# A nanobody against a hemerythrin domain-containing protein

The nanobody covered a largely hydrophobic surface formed by neighboring helices and an adjoining loop near the target's C-terminus. The target was a hemerythrin domain-containing protein from *Methanomassiliicoccus luminyensis*, possibly a single domain of it. All structures and binding outcomes were computed, and none was measured.

Target sequence: MCGAVRRPMMDLFEMIRKEHKEIMKATERLIGSDPADRVDTMGDLIVRALTHMSAEEHSIYPAIEQLQGVYRSIGLRNEEDHYMARAVLNDLLYKGLDHEHWTAKLQLLRDLFQRHMESEEDITFGAIAGHFTQEEINELADKYRKTQAELTRVGVPASTMANR

Starting nanobody: QVQLVESGGGLVQAGGSLRLSCAASGFPLFLANVYWYRQAPGKEREWVAAISGISGTTRYADSVKGRFTISRDNAKNTVYLQMNSLKPEDTAVYYCNVQLEDLFGKPYEYWGQGTQVTVSA

The two are predicted to dock like this:
Amino acid sequence: MCGAVRRPMMDLFEMIRKEHKEIMKATERLIGSDPADRVDTMGDLIVRALTHMSAEEHSIYPAIEQLQGVYRSIGLRNEEDHYMARAVLNDLLYKGLDHEHWTAKLQLLRDLFQRHMESEEDITFGAIAGHFTQEEINELADKYRKTQAELTRVGVPASTMANR
Amino acid sequence: QVQLVESGGGLVQAGGSLRLSCAASGFPLFLANVYWYRQAPGKEREWVAAISGISGTTRYADSVKGRFTISRDNAKNTVYLQMNSLKPEDTAVYYCNVQLEDLFGKPYEYWGQGTQVTVSA
């Protein structure tokens, strides 16, 4: 009996790198989209980005933030980047921007993602690998995947409703 | 700004079919949970069907299972309620309800104006 290769592991870092590439591709598709396609393309980006960011926020960032000094600062800055990304996405969704301002803000989002992801893959991954055992990293990966699974579940609303 | 417009209601004979639409503007509808409710004269508004935002999971009230199907077309930003084998007791105003949270968790709820469905014996 072999074959417990467990892929599961597309290890944590490989999984995050793959999701980074997917988010960047979705961002570029949105930048290149016509207004008629924008709703669907925007939705794809948001689902990918929110799922990814929330998974990191409930797994690797809390772990790094328990460390001291510069390592704690790395986690905090990553969370601030996520806050800024959410703010830009929220504006793109709800602020009613005209096409030119919408496009400019989206290009700003692309630049933020690129800088954040490059720093994360270069610095944050090293901090994790240097301070946690492989078993602890596997536990982070499990938490990462569990957070993503939770985000896809939605229940039926409560029977009581707010007034219209 | 978010707007919801229901359409597709009308008069139909028992055993017939209707397809209701709830078209949204102002946000991608699949980010929200979408619900159909109905209210018959003299009765309280009751839940009929739901489709979850991200997962697309569907759920139905017992009174309509097997007869009604909720679905979503993301390209048209529209949710549908296909109503088959209609009965006079399905006569009601049908409302689309959207519940969502923005990316910081602030909740929003929107209702359409309603569309009348009348099923004659």

Residues are numbered sequentially along each chain, without an antibody numbering scheme. Mutated residues belong to the binder, and their contact partners to the target.

## CDR1, CDR3 and the target helices

Trial 1 combined L31V, R59I, L103M and Y110P. L31 had touched target I46 and L93, while L103 lay against R86, L89, N90 and L93; R59 and Y110 had no stable partners. The prediction was a poorer binder. No reliable pose emerged, leaving the cause unresolved.

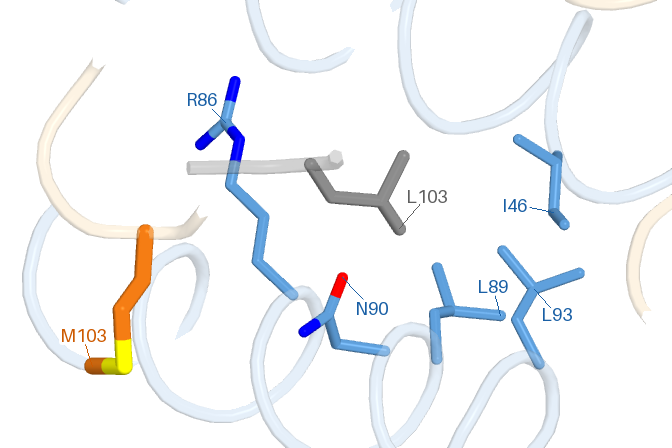
L103M overlaid on the earlier pose near target R86, L89, N90 and L93, with the old side chain gray, the new one orange and target residues blue. In every panel, a dashed line is a polar contact in that particular model; the text goes by what most predictions agree on, which may be fewer bonds.

Trial 2 introduced F30V, S55Q and D102G. F30 had rested on target G43 and V47, S55 had hydrogen-bonded to the T152 backbone, and D102 had met N90 and Y94. The predicted effect on binding was detrimental. The variant could not be placed with confidence.

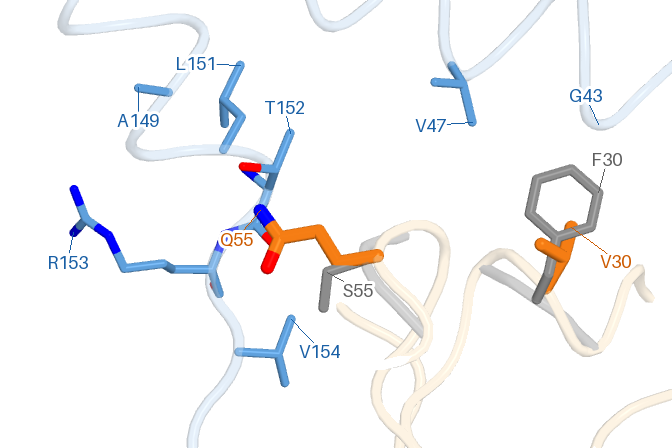
F30V and S55Q overlaid on the earlier pose near target G43, V47 and T152.

Trial 3 made F30V alone, at the same contact with target G43 and V47. Predicted binding improved greatly, and this became the working design. Valine kept both partners, while binder F27 gained L93 and binder R59 gained V154. The smaller side chain may have let CDR1 settle closer to the helix. The loss in trial 2 therefore probably came from S55Q, D102G or both.

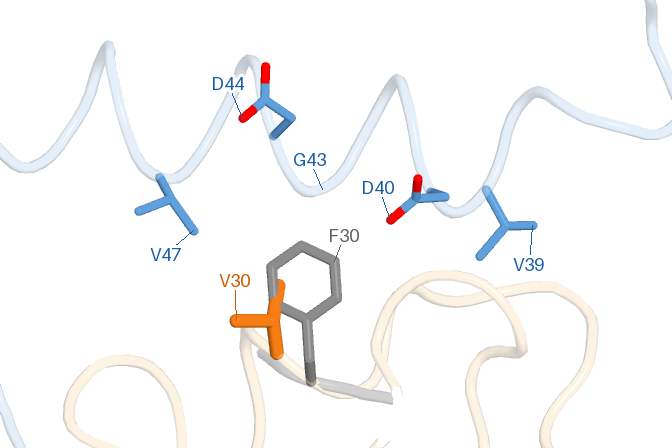
F30V beside target G43 and V47.

Trial 4 combined Y35R, I54M, S55Q and F104L. The original residues had touched, respectively, target P157, V47, T152 and a patch of Y83, R86, A87 and N90. The variant was expected to bind less well. The pose shifted: M54 added T152 and V156, Q55 and L104 kept their partners, and R35 found no stable contact. Losing the ring against P157 may have contributed.

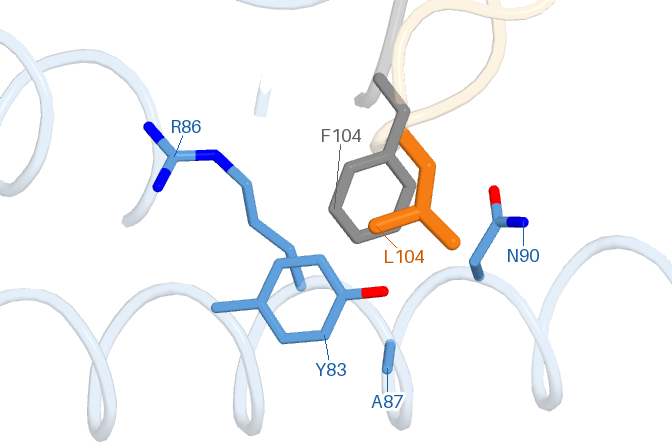
F104L beside target Y83, R86, A87 and N90.

Trial 5 altered CDR3 with D102W, F104R, Y108L and E109N. D102 had hydrogen-bonded to target N90, F104 had covered the Y83 patch, Y108 had touched Y94, and E109 had grazed R164. The computed effect was strongly detrimental, with no dependable pose. Loss of the hydrogen bond and a positive charge near target R86 were both plausible causes.

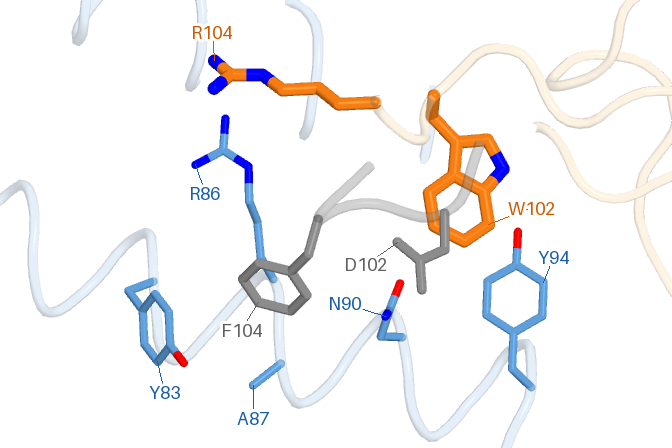
F104R and D102W overlaid on the earlier pose near target R86, N90 and Y94.

Trial 6 made L103W, replacing a leucine nestled among target L50, R86, L89 and N90. Modelled binding worsened sharply. Tryptophan kept these partners and added I46, but binder V30, S55 and R59 lost G43, T152 and V154, respectively. The bulky ring probably propped other parts of the binder away from the target.

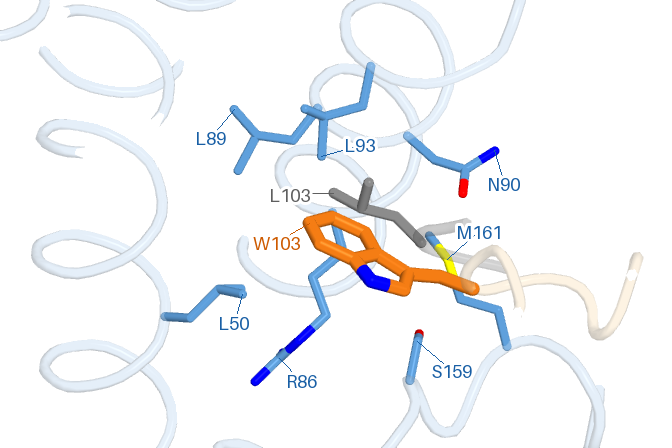
L103W near target L50, R86, L89 and N90, with the old binder overlaid on the new pose.

## CDR2, the target's C-terminal loop and neighboring contacts

Trial 7 combined S55G, R59A, Q99H and F104L, at residues that had touched target T152, V154, T160 and the Y83 patch, respectively. The prediction was a better binder, and the working design took all four mutations. G55 and A59 only brushed the target, H99 had no stable partner, and L104 covered the same patch. In a shifted pose, binder P28, V30 and L31 gained Y94, L93 and L50, respectively, although P28 left V39 and G43. Smaller side chains may have allowed this reseating, but no mutation was isolated.

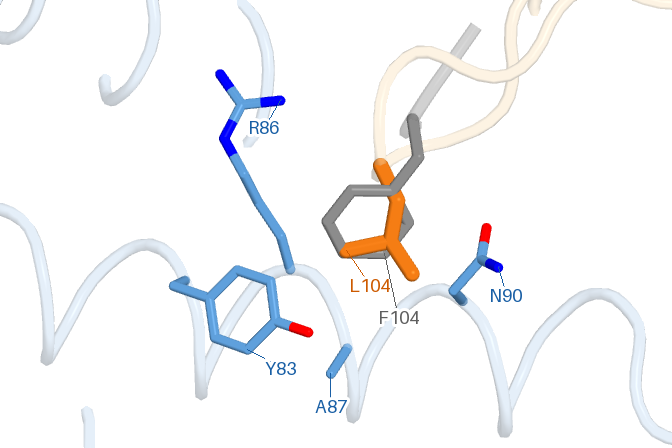
F104L against target Y83, R86, A87 and N90.

Trial 8 introduced L31V, A50Y, G55Y and L104F. L31 had touched target I46 and L50, A50 had met V154, G55 had skimmed T152, and L104 had covered the Y83 patch. The predicted effect was highly unfavorable, and no pose was trustworthy. Two tyrosines in place of very small residues may have crowded the target loop.

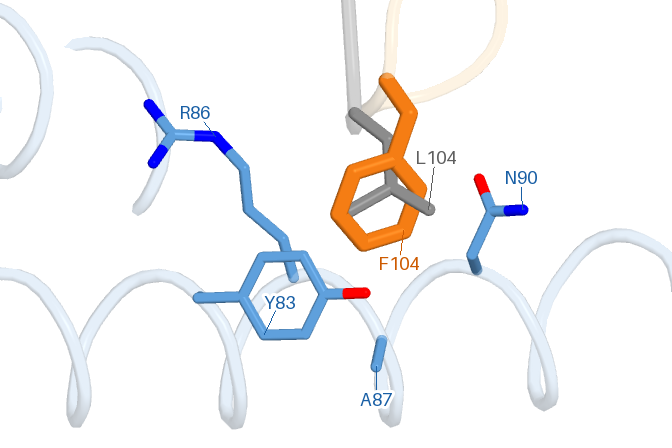
L104F with target Y83, R86, A87 and N90.

Trial 9 made I54S, removing an isoleucine that lay against target T51, L151 and T152. Computed binding weakened greatly. Serine hydrogen-bonded to the backbone of T152 and R153, but the pose shifted and CDR1 lost the contacts gained in trial 7. The new bonds apparently could not replace a nonpolar side chain bridging helical segments of the target.

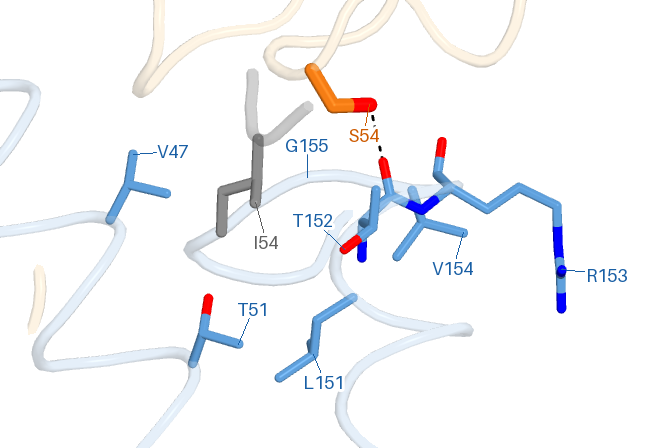
I54S near target T51, L151, T152 and R153.

Trial 10 made N33Y, where asparagine had touched target V154. The prediction was a weaker binder. Tyrosine kept V154 and hydrogen-bonded to the backbone of L151 and R153, yet binder Y35 and A50 lost V154 and binder I54 lost T152. The ring probably displaced neighbors that already fitted the loop.

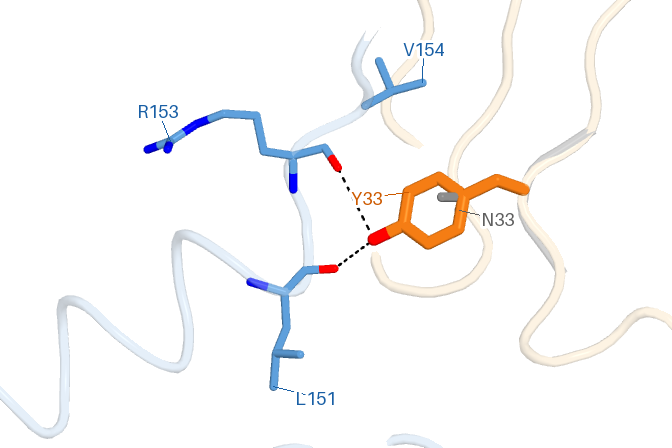
N33Y beside target L151, R153 and V154.

Trial 11 combined V30F, T57S and A59R. V30 had touched target G43 and L93, T57 had hydrogen-bonded to the T152 backbone, and A59 had grazed V154 and V156. The modelled effect on binding was detrimental. F30 added I46, S57 kept its bond, and R59 bonded to the V154 backbone. However, binder L31 lost L50 and binder Y35 lost its hydrogen bond to G155. The result was consistent with the preference for valine in trial 3.

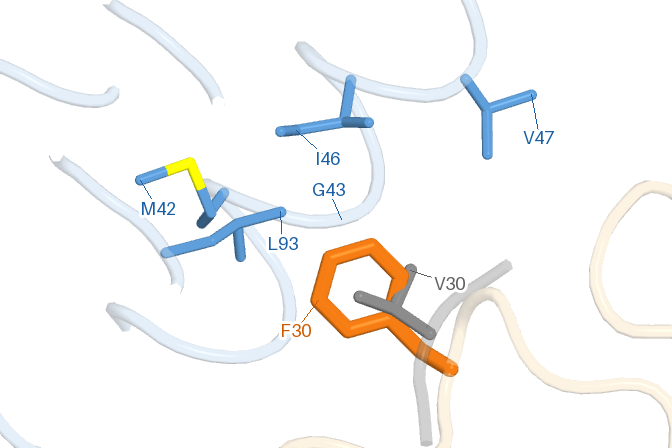
V30F near target G43, I46 and L93.

Trial 12 introduced A59V, L100I and P107K. A59 had lightly touched target V154 and V156, L100 had rested on Y94, and P107 had no stable partner. Predicted binding improved, and all three entered the working design. V59 lay against V154, whereas I100 only grazed Y94 and K107 made no lasting contact. The valine pairing offered a plausible explanation, although it was not tested alone.

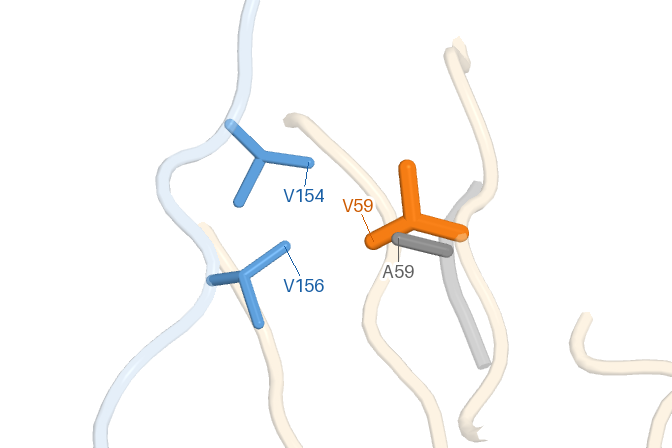
A59V beside target V154 and V156.

## Contacts across the three CDRs

Trial 13 combined P28I, V30F, S52T and L104F. P28 had touched target L93 and Y94, V30 had met L93, S52 had hydrogen-bonded to the T152 backbone, and L104 had covered the Y83 patch. The prediction was a much poorer binder. In a shifted pose, I28 touched L93 and L97, F30 moved to G43 and V47, and F104 kept the patch. T52 lost stable contact and binder Y35 lost its bond to G155, suggesting a looser hold on the loop.

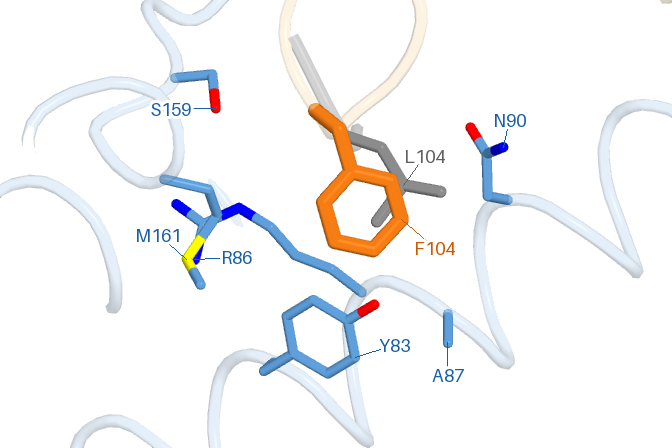
L104F near target Y83, R86, A87 and N90.

Trial 14 introduced Y35F, I100V, D102Y and L104I. Y35 had hydrogen-bonded to the target G155 backbone and D102 to N90; I100 had grazed Y94, and L104 had covered the Y83 patch. The computed effect was strongly adverse. F35 kept only P157, V100 lost contact, Y102 lay against N90 and L93, and I104 lost N90. Both hydrogen bonds disappeared, which probably contributed.

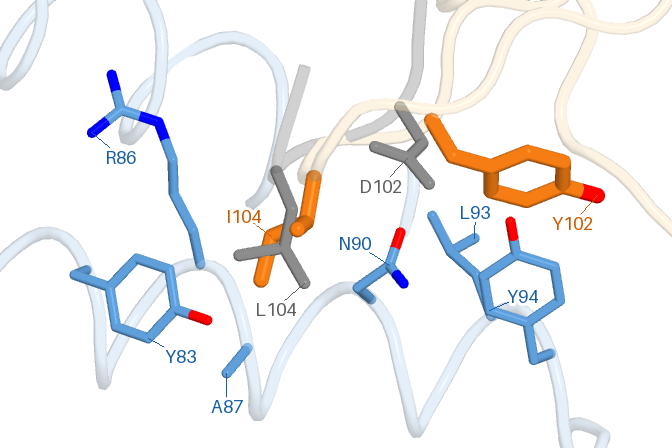
L104I and D102Y near target Y83, R86, N90 and Y94.

Trial 15 combined N33M, G55S, D102Q and L103Q. N33 had touched target V154, G55 had skimmed T152, D102 had bonded to N90, and L103 had sat among I46, L50, R86, L89 and N90. Predicted binding fell steeply, without a reliable pose. Glutamine may have been too polar for the largely hydrophobic site around binder position 103.

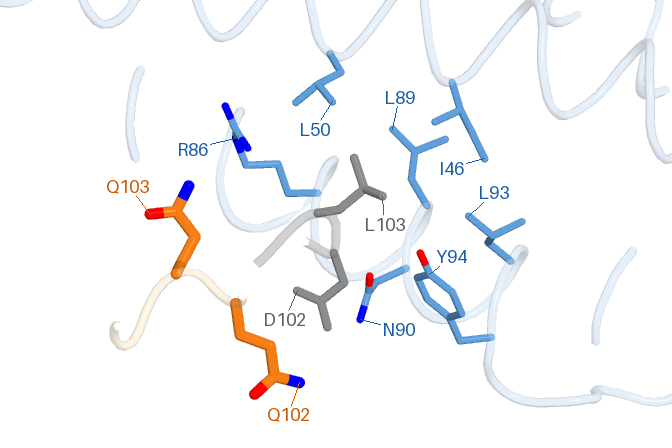
L103Q and D102Q overlaid on the earlier pose near target I46, L50, L89 and N90.

Trial 16 introduced Y35Q, S52A, I54T and L103H. Y35 and S52 had bonded to the target backbone at G155 and T152, I54 had touched V47, T51, L151 and T152, and L103 had filled its site between the helices. The variant was expected to bind far less well and could not be confidently positioned. Polar replacements at nonpolar contacts and the removal of the serine hydroxyl could each have contributed.

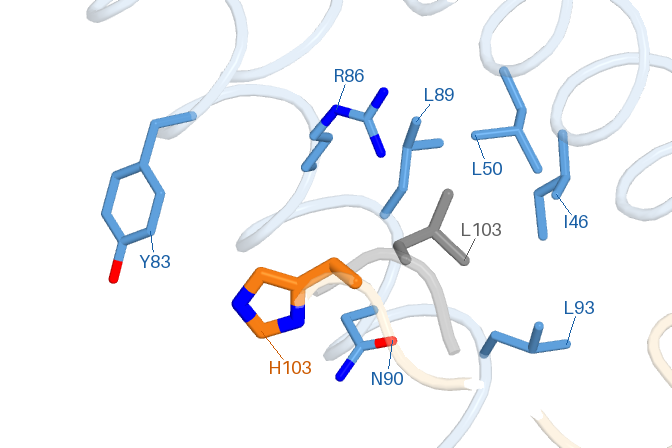
L103H overlaid on the earlier pose near target I46, L50, R86 and L89.

Trial 17 made D102L, replacing the aspartate that hydrogen-bonded to target N90 and touched Y94. The predicted effect was severely detrimental. Leucine kept only Y94, and CDR1 again lost the contacts gained in trial 7. Because leucine is similar in size, the loss suggested that aspartate's polar group mattered.

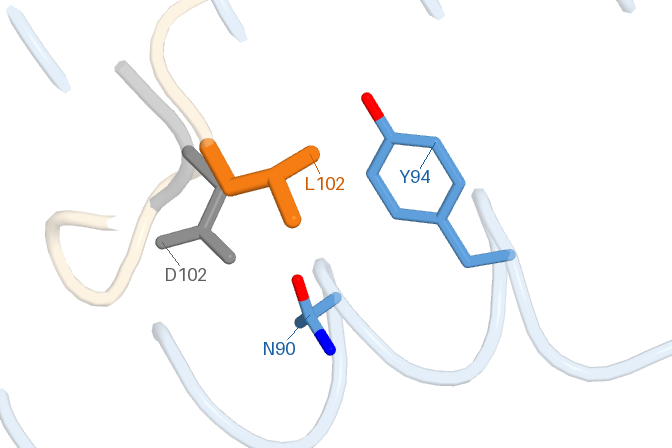
D102L beside target N90 and Y94.

## The interface as a whole

The best design came from trial 12 and carried F30V, S55G, R59V, Q99H, L100I, F104L and P107K. It had a confidently modelled interface and was predicted to bind far better than the starting nanobody.

Final nanobody: QVQLVESGGGLVQAGGSLRLSCAASGFPLVLANVYWYRQAPGKEREWVAAISGIGGTTVYADSVKGRFTISRDNAKNTVYLQMNSLKPEDTAVYYCNVHIEDLLGKKYEYWGQGTQVTVSA

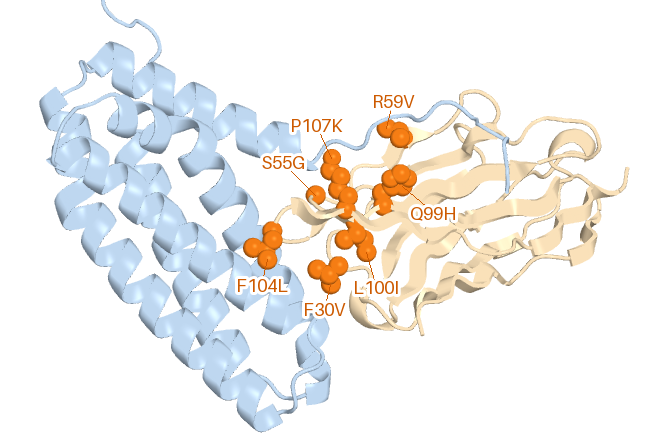
The final complex, with the target pale blue, the binder pale orange and side chains that differ from the start as orange spheres.

The predictions favored compact nonpolar side chains against the target helices: binder V30 near L93, I54 against V47, T51 and L151, and L103 among I46, L50 and L89. They also favored binder D102 as a hydrogen-bonding partner for target N90. Single mutations supported each of these choices, along with keeping binder N33 beside target V154.

Support for other positions came only from combined mutations. These favored keeping binder Y35 and S52, which bonded to the target backbone, and L31 against target I46 and L50. They also favored small binder residues at 50, 55 and 59, and leucine at 104 on the target's Y83 patch.

The predictions argued against large rings at binder positions 30, 33 and 103, a small polar residue at 54, and a nonpolar one at 102. New contacts at a mutated site often came at the expense of the fit elsewhere.